# Editing a minibinder against a Janibacter CHAT domain-containing protein

Target, a CHAT domain-containing protein from Janibacter: MLGLLQDCEGTPYVHRNVATRDALEFYAKKWRRLTSMPIGYFVCHGARGQLWFGDEGVTIKEFAEILGSRCEDKVLFFASCSTMAAKDQELIDLCRATNARAVVGYTKTVDFVEAAAFEVLLLRDLLYTTNLKSAYTRMEREHPRMSQRLGLRMAHKTWASSRSVAQQALDSA

Starting minibinder: DTADRFKEVLEELFKNDGLDIKVTELTSASDFFEEEEDAQDFVDNPSPEFDTQLFLIEFIDKKTGEVKLTRKSIMFPKPN

Here is the predicted structure of the unmutated complex.
Amino acid sequence: MLGLLQDCEGTPYVHRNVATRDALEFYAKKWRRLTSMPIGYFVCHGARGQLWFGDEGVTIKEFAEILGSRCEDKVLFFASCSTMAAKDQELIDLCRATNARAVVGYTKTVDFVEAAAFEVLLLRDLLYTTNLKSAYTRMEREHPRMSQRLGLRMAHKTWASSRSVAQQALDSA
Amino acid sequence: DTADRFKEVLEELFKNDGLDIKVTELTSASDFFEEEEDAQDFVDNPSPEFDTQLFLIEFIDKKTGEVKLTRKSIMFPKPN
């Protein structure tokens, strides 16, 4: 399932149900052309380093191939359990291959209510903060228990946050 | 139930901001999506995997009682 978030208040979503690689590629191509929708919100079942669209599983590398290289003003958000528990280099390579500004999501199994509430803050910060690493660091500092419980993680073209968000949260508390 | 729990988590996250939180579940896609095409697509293509729920969140100034900010949120609970 693909949600597209707008950068203006009051119209946060275009929602499309995506069950195949071909459907993902089609809607991602349309999304890349929309300058008003900087966040791609990918809702699916997750596993470490994988996304599942219906019965069709894809690796992070395969996902990058489907999205293509024209995501230079975009943030990729994985609203799925555990997908962000991938290796640092897999996430960095995703950002390099797509040219995305960042990839964000969860390393752990998430409670959907807690994730939805946390995302009210997180997505706002991702929409309105120029330095996305600073937005990530602020969330960990200000909400360390929730960040730890969800396993909040971010990567960009040259950096990936630790898979162990708990240690960073404890050090900053 | 879900709306109540959502409100409780939001209140904790925003506890120092002087705001009351009101969460309303939206039963019409037309109340969530600005464009009718998007609302119709949502109705016509339900998720096979998630019991999708749509919410309106109102952030209310405790001192004045006025709505300071609204947000729309979509939630993806697993089916029973």

All structures and binding effects here are model predictions, and experiments might show otherwise.

## Step 1: arginine 5 to methionine, glutamate 34 to lysine

This pair of binder edits is predicted to be tolerated, with no clear gain, so the starting design remains the incumbent. In the binder's first helix, Met5 still packs against target Val113 but cannot keep arginine's salt bridge to target Asp111. Lys34, in a loop, gains contact with target Pro12. Either the bridge matters little or the new contact offsets its loss.

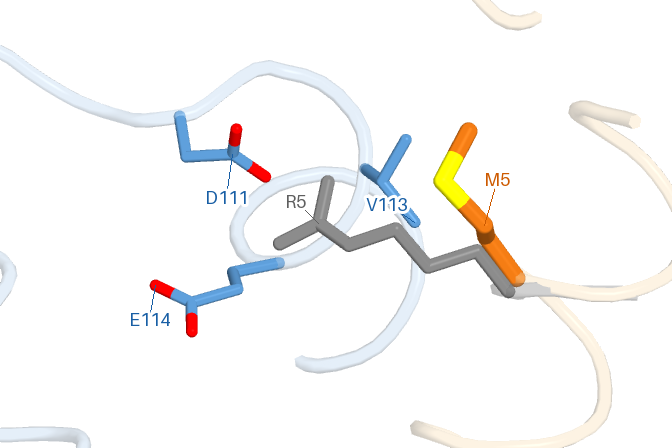
Arginine 5 to methionine near target Asp111, Val113 and Glu114, with the old side chain gray, the new one orange and target residues blue. Only one of the repeated predictions is pictured each time, with dashes for its possible hydrogen bonds; a bond that most other predictions lack is treated as absent in the text.

## Step 2: arginine 5 to glutamine, phenylalanine 33 to tyrosine, isoleucine 74 to leucine

The variant is a poorer predicted binder and is dropped. Gln5 also gives up the salt bridge. Binder loop residue Tyr33 keeps target Tyr13 but loses target His15, as does binder Phe42, while Leu74 in the third strand preserves its contact with Tyr13. Thinner packing around His15 may contribute to the decline.

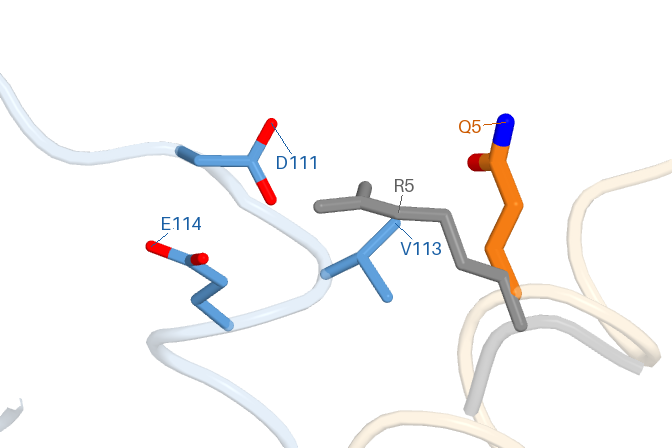
Arginine 5 to glutamine beside target Asp111, Val113 and Glu114.

## Step 3: phenylalanine 6 to tyrosine, leucine 13 to tyrosine, aspartate 41 to tryptophan

Together these edits are computed to be strongly unfavorable, and the incumbent stands. Binder Tyr6 stays on target Ala116 and Ala117 but leaves Val113. Binder Tyr13 trades target His143 for Phe118 and Met146. In the second helix, Trp41 replaces a salt bridge to target Arg16 with packing along His15, Arg16 and Asn17. The new contacts do not explain the decline, though hydroxyl groups may fit poorly against the largely nonpolar target helix.

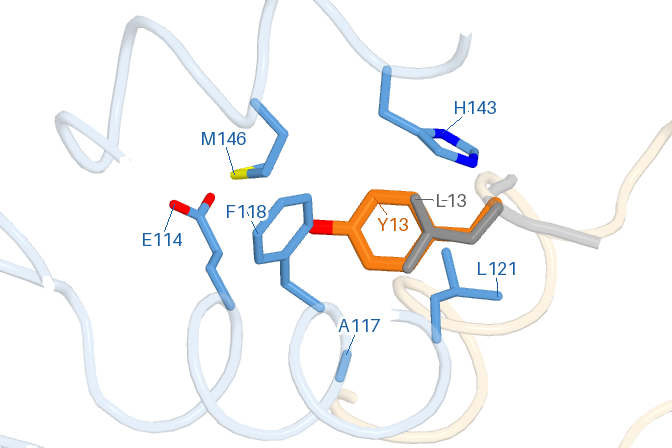
Leucine 13 to tyrosine among target Ala117, Phe118, Leu121, His143 and Met146.

## Step 4: phenylalanine 6 to tryptophan, phenylalanine 14 to leucine

A much poorer predicted binder results, and neither edit is kept. Trp6 loses target Val113, and the smaller Leu14, also in the first helix, holds target Leu121 but no longer reaches Val120. Both replacements are hydrophobic, which suggests that shape matters here as well as greasiness.

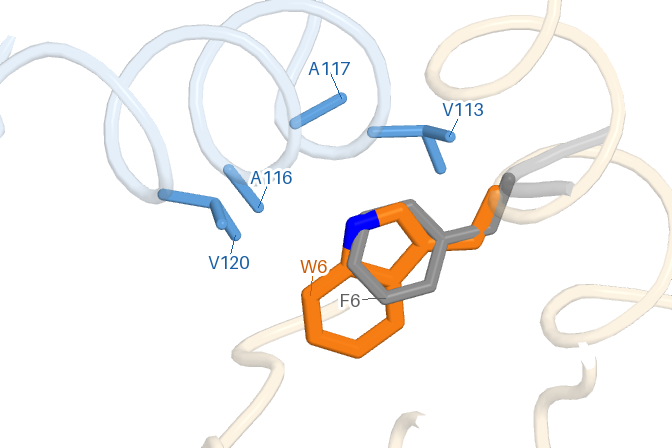
Phenylalanine 6 to tryptophan against target Val113, Ala116, Ala117 and Val120.

## Step 5: phenylalanine 32 to valine, asparagine 45 to threonine

Predicted binding is about unchanged, leaving the incumbent in place. Binder Phe32 rests on target Tyr13, which the shorter valine only grazes. Binder position 45 skims target Asn17 with either side chain. Both loop positions appear peripheral.

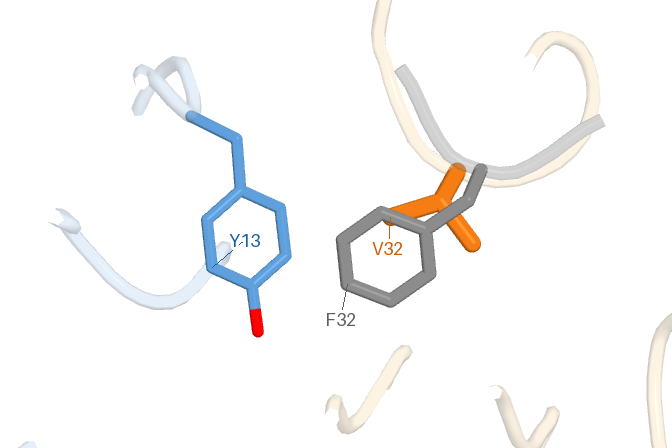
Phenylalanine 32 to valine next to target Tyr13.

## Step 6: phenylalanine 6 to aspartate, serine 47 to alanine, isoleucine 74 to leucine

The combination is predicted to be severely damaging and is discarded. The variant cannot be placed reliably on the target, so its contacts are unknown. Binder Ser47 had little contact to lose, and Leu74 is a conservative replacement. The likeliest cause is Asp6, which puts a charge where a ring covered target Val113, Ala116 and Ala117.

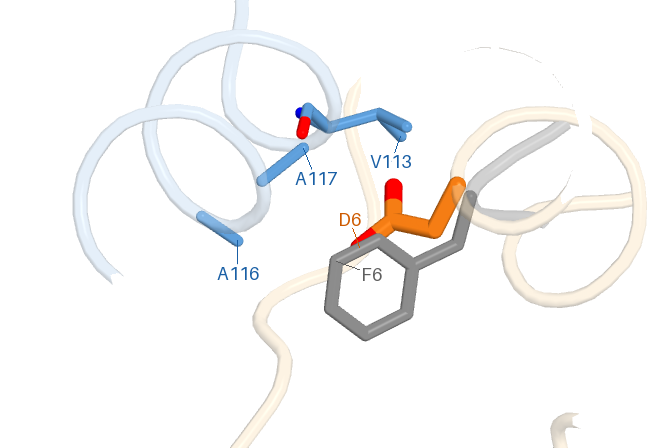
Phenylalanine 6 to aspartate near target Val113, Ala116 and Ala117, with the variant laid onto the earlier design's pose.

## Step 7: leucine 13 to glutamate, leucine 69 to methionine

These edits are computed to be unfavorable, so the incumbent holds. Binder Glu13 forms a hydrogen bond to target His143 and a salt bridge to Arg145, but abandons leucine's packing on Ala117 and Leu121. Position 69, in the binder's third strand, has no lasting target contact before or after. The polar gains seem not to repay the lost hydrophobic cover.

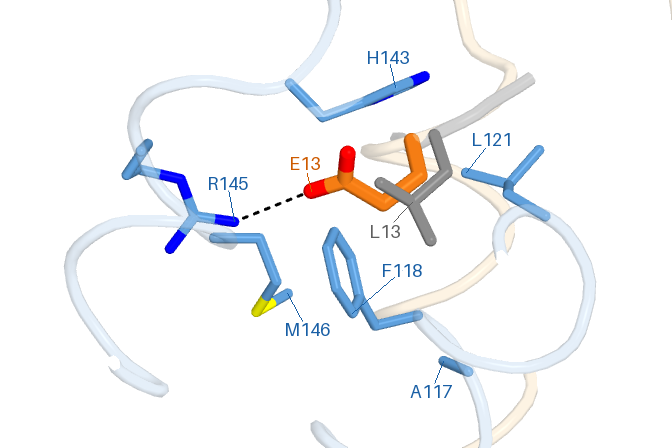
Leucine 13 to glutamate with target Ala117, Leu121, His143, Arg145 and Met146.

## Step 8: phenylalanine 6 to valine, proline 46 to asparagine, arginine 71 to tyrosine

This design is a far poorer predicted binder and is set aside. Binder Val6 reaches only target Val113, leaving both alanines, and Asn46 loses proline's backbone hydrogen bond to target Asn17. Tyr71 adds packing from the third strand onto target Val120 and Arg124, but binder Leu13 and Phe14 slip off Ala117 and Val120, respectively. A loosened first helix plausibly outweighs the gain.

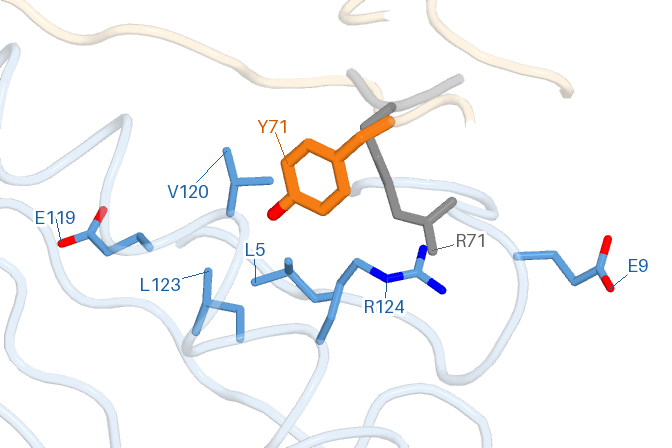
Arginine 71 to tyrosine near target Glu9, Val120 and Arg124.

## Step 9: leucine 10 to tyrosine, lysine 72 to glutamate

The pair is predicted to be highly damaging and is not adopted. No trustworthy binding arrangement emerges. In the incumbent, Leu10 sits on target Ala117 and Val120, where tyrosine may be too bulky. Lys72 only brushes target Tyr13, although its charge reversal could also contribute.

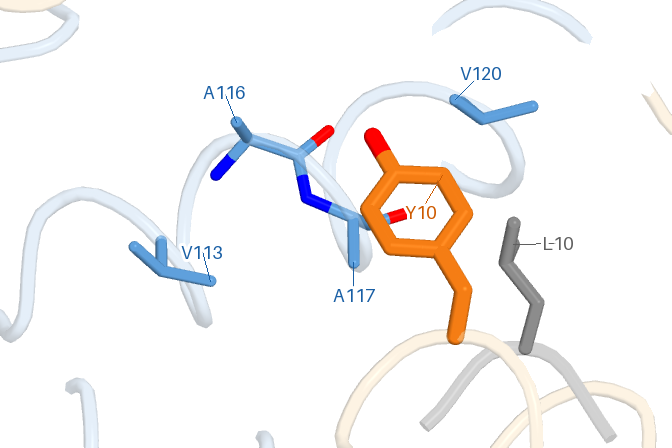
Leucine 10 to tyrosine by target Val113, Ala116, Ala117 and Val120.

## Step 10: arginine 5 to methionine, phenylalanine 50 to asparagine

The change is computed to be very unfavorable, and the incumbent stays. Binder Phe50 extends from a loop onto target Val43, Cys44 and His45, whereas the small, polar asparagine finds no stable contact. Met5 behaves as in step 1, where it was tolerated, so losing the ring is the probable cause.

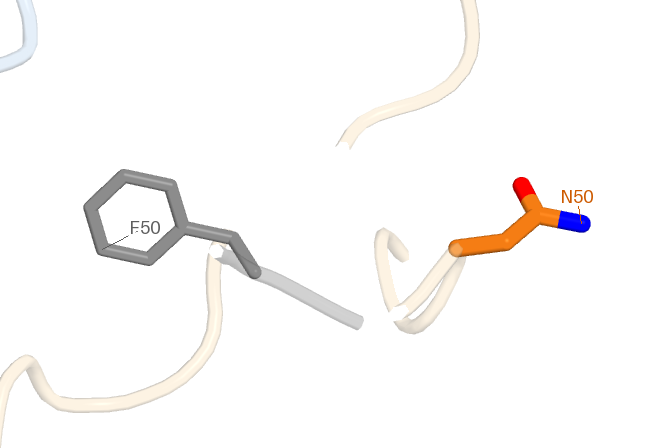
Phenylalanine 50 to asparagine, with the old binder laid onto the new pose and no target residue close enough to be drawn.

## Step 11: serine 47 to tyrosine, leucine 69 to arginine

The outcome is computed to be neutral, and neither edit carries forward. Binder Tyr47 reaches beyond serine to pack on target Met1 and His15, hydrogen bonding to the latter. Arg69 meets target Glu9 but also approaches the positive Arg124. Repulsion may cancel the added contacts.

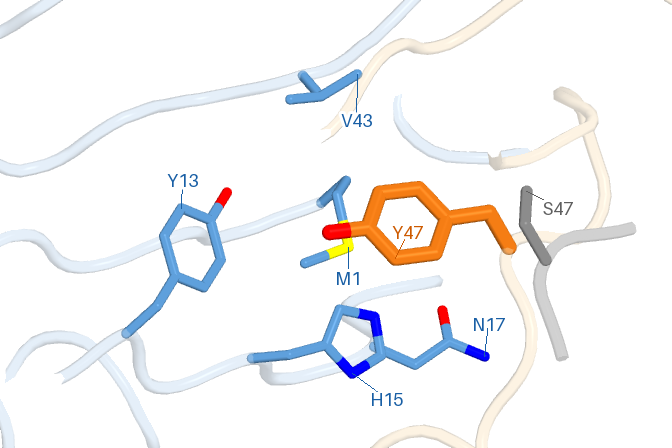
Serine 47 to tyrosine near target Met1, His15 and Asn17.

## Step 12: leucine 10 to glutamate, glutamate 34 to methionine

The edits yield a poorer predicted binder and are rejected. Glu10 still lies against target Ala117 and Val120, but neither can pair with its charge, making desolvation a likely cost. Met34 picks up target Pro12, while binder Phe14 loses target Val120 and binder Met75 loses Val113.

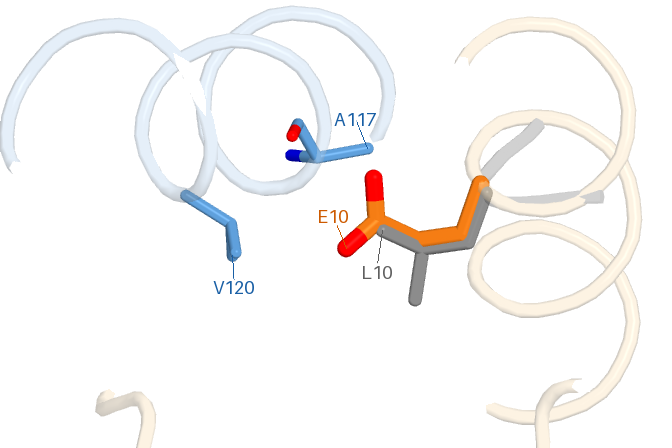
Leucine 10 to glutamate against target Ala117 and Val120.

## Step 13: arginine 5 to tryptophan, aspartate 41 to lysine, phenylalanine 59 to methionine

This trio is predicted to be damaging, so the incumbent remains. Trp5 packs on target Val113 and Glu114 without the Asp111 salt bridge. Lys41 turns attraction to target Arg16 into a meeting of like charges, a plausible penalty. In the binder's second strand, position 59 remains marginal beside target Val120.

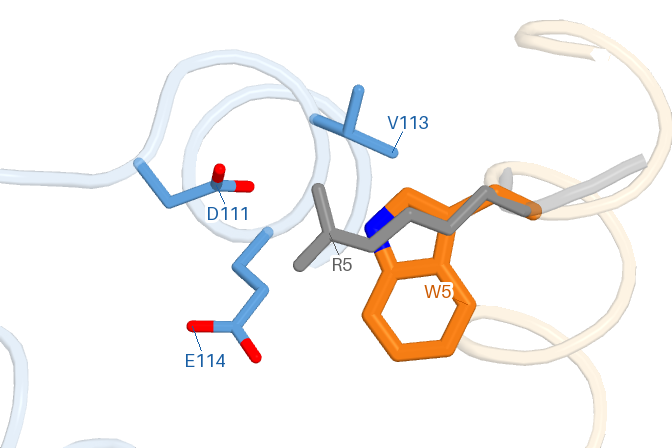
Arginine 5 to tryptophan beside target Asp111, Val113 and Glu114.

## Step 14: aspartate 17 to glutamate, aspartate 41 to phenylalanine, leucine 69 to serine

The set is predicted to be advantageous, and all three edits enter the new incumbent. Binder Asp17, in a loop, had no consistent partner, but the longer glutamate forms a salt bridge with target Arg124. Phe41 exchanges its predecessor's salt bridge for packing on target His15 and Arg16, and Ser69 just grazes target Glu9. Binder Pro46 loses its hydrogen bond to target Asn17. The new bridge and the ring could each help, but their effects cannot be separated.

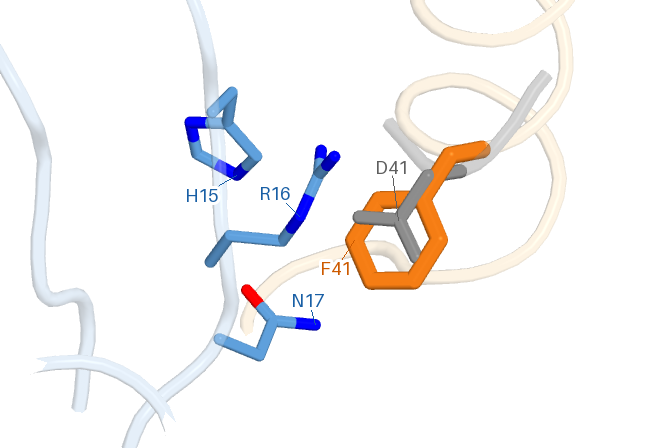
Aspartate 41 to phenylalanine alongside target His15, Arg16 and Asn17.

## Step 15: glutamate 49 to aspartate, lysine 78 to proline

Compared with the new incumbent, this variant is a better predicted binder, and both edits are kept. In the binder's loops, Asp49 settles against target His45 and Pro78 against target Phe112, residues their predecessors only brushed. Shorter or more rigid side chains may fit these sites more snugly, though either edit could account for the gain.

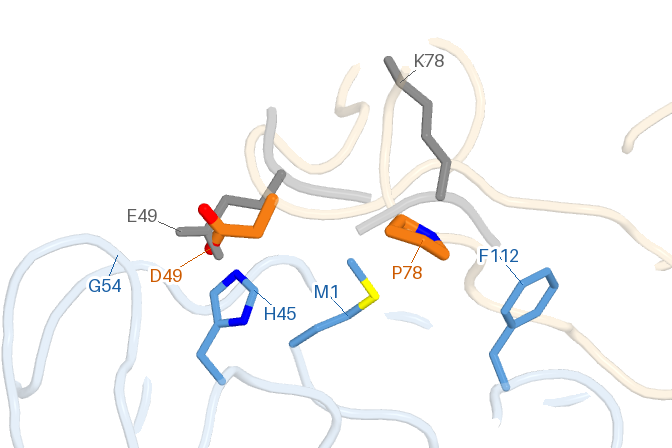
Glutamate 49 to aspartate and lysine 78 to proline, with target Met1, His45, Gly54 and Phe112.

## What the predictions favor

The best design overall carries the edits of steps 14 and 15. It is a better predicted binder than the start, with a confidently modelled interface.

Final minibinder: DTADRFKEVLEELFKNEGLDIKVTELTSASDFFEEEEDAQFFVDNPSPDFDTQLFLIEFIDKKTGEVKSTRKSIMFPPPN

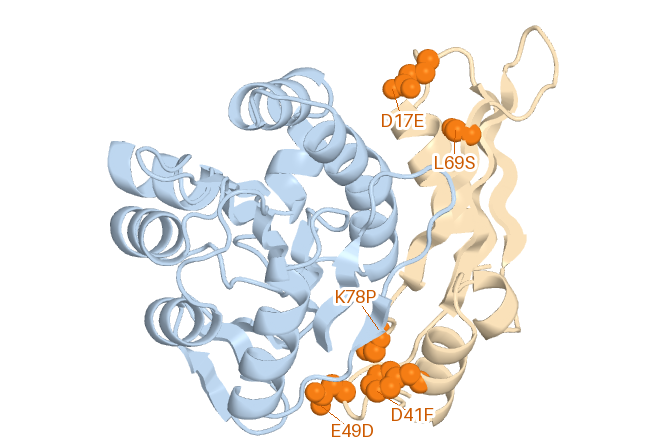
The final complex, with the target pale blue, the binder pale orange and side chains that differ from the start as orange spheres.

The predictions favor a closely fitted hydrophobic face, made of binder Phe6, Leu10, Leu13 and Phe14, against the target helix bearing Ala116, Ala117, Val120 and Leu121. Every variant that alters this face fares worse, although always with accompanying edits. Charges, hydroxyl-bearing rings and changes in size are best avoided there.

Binder Phe50 appears to be another anchor, needing its ring against target Val43, Cys44 and His45. Binder Phe33, Phe41 and Phe42 cover target His15, while Met75, Pro77 and Pro78 provide nonpolar contact with target Phe112.

Around these patches, the favored design pairs binder Glu17 and Asp38 with target Arg124 and Arg16, and sets the short Asp49 against target His45. Positive side chains near those arginines bring no predicted benefit. Binder positions 5, 32, 34, 45, 47 and 69 look more forgiving, and extra contacts alone do not ensure stronger predicted binding.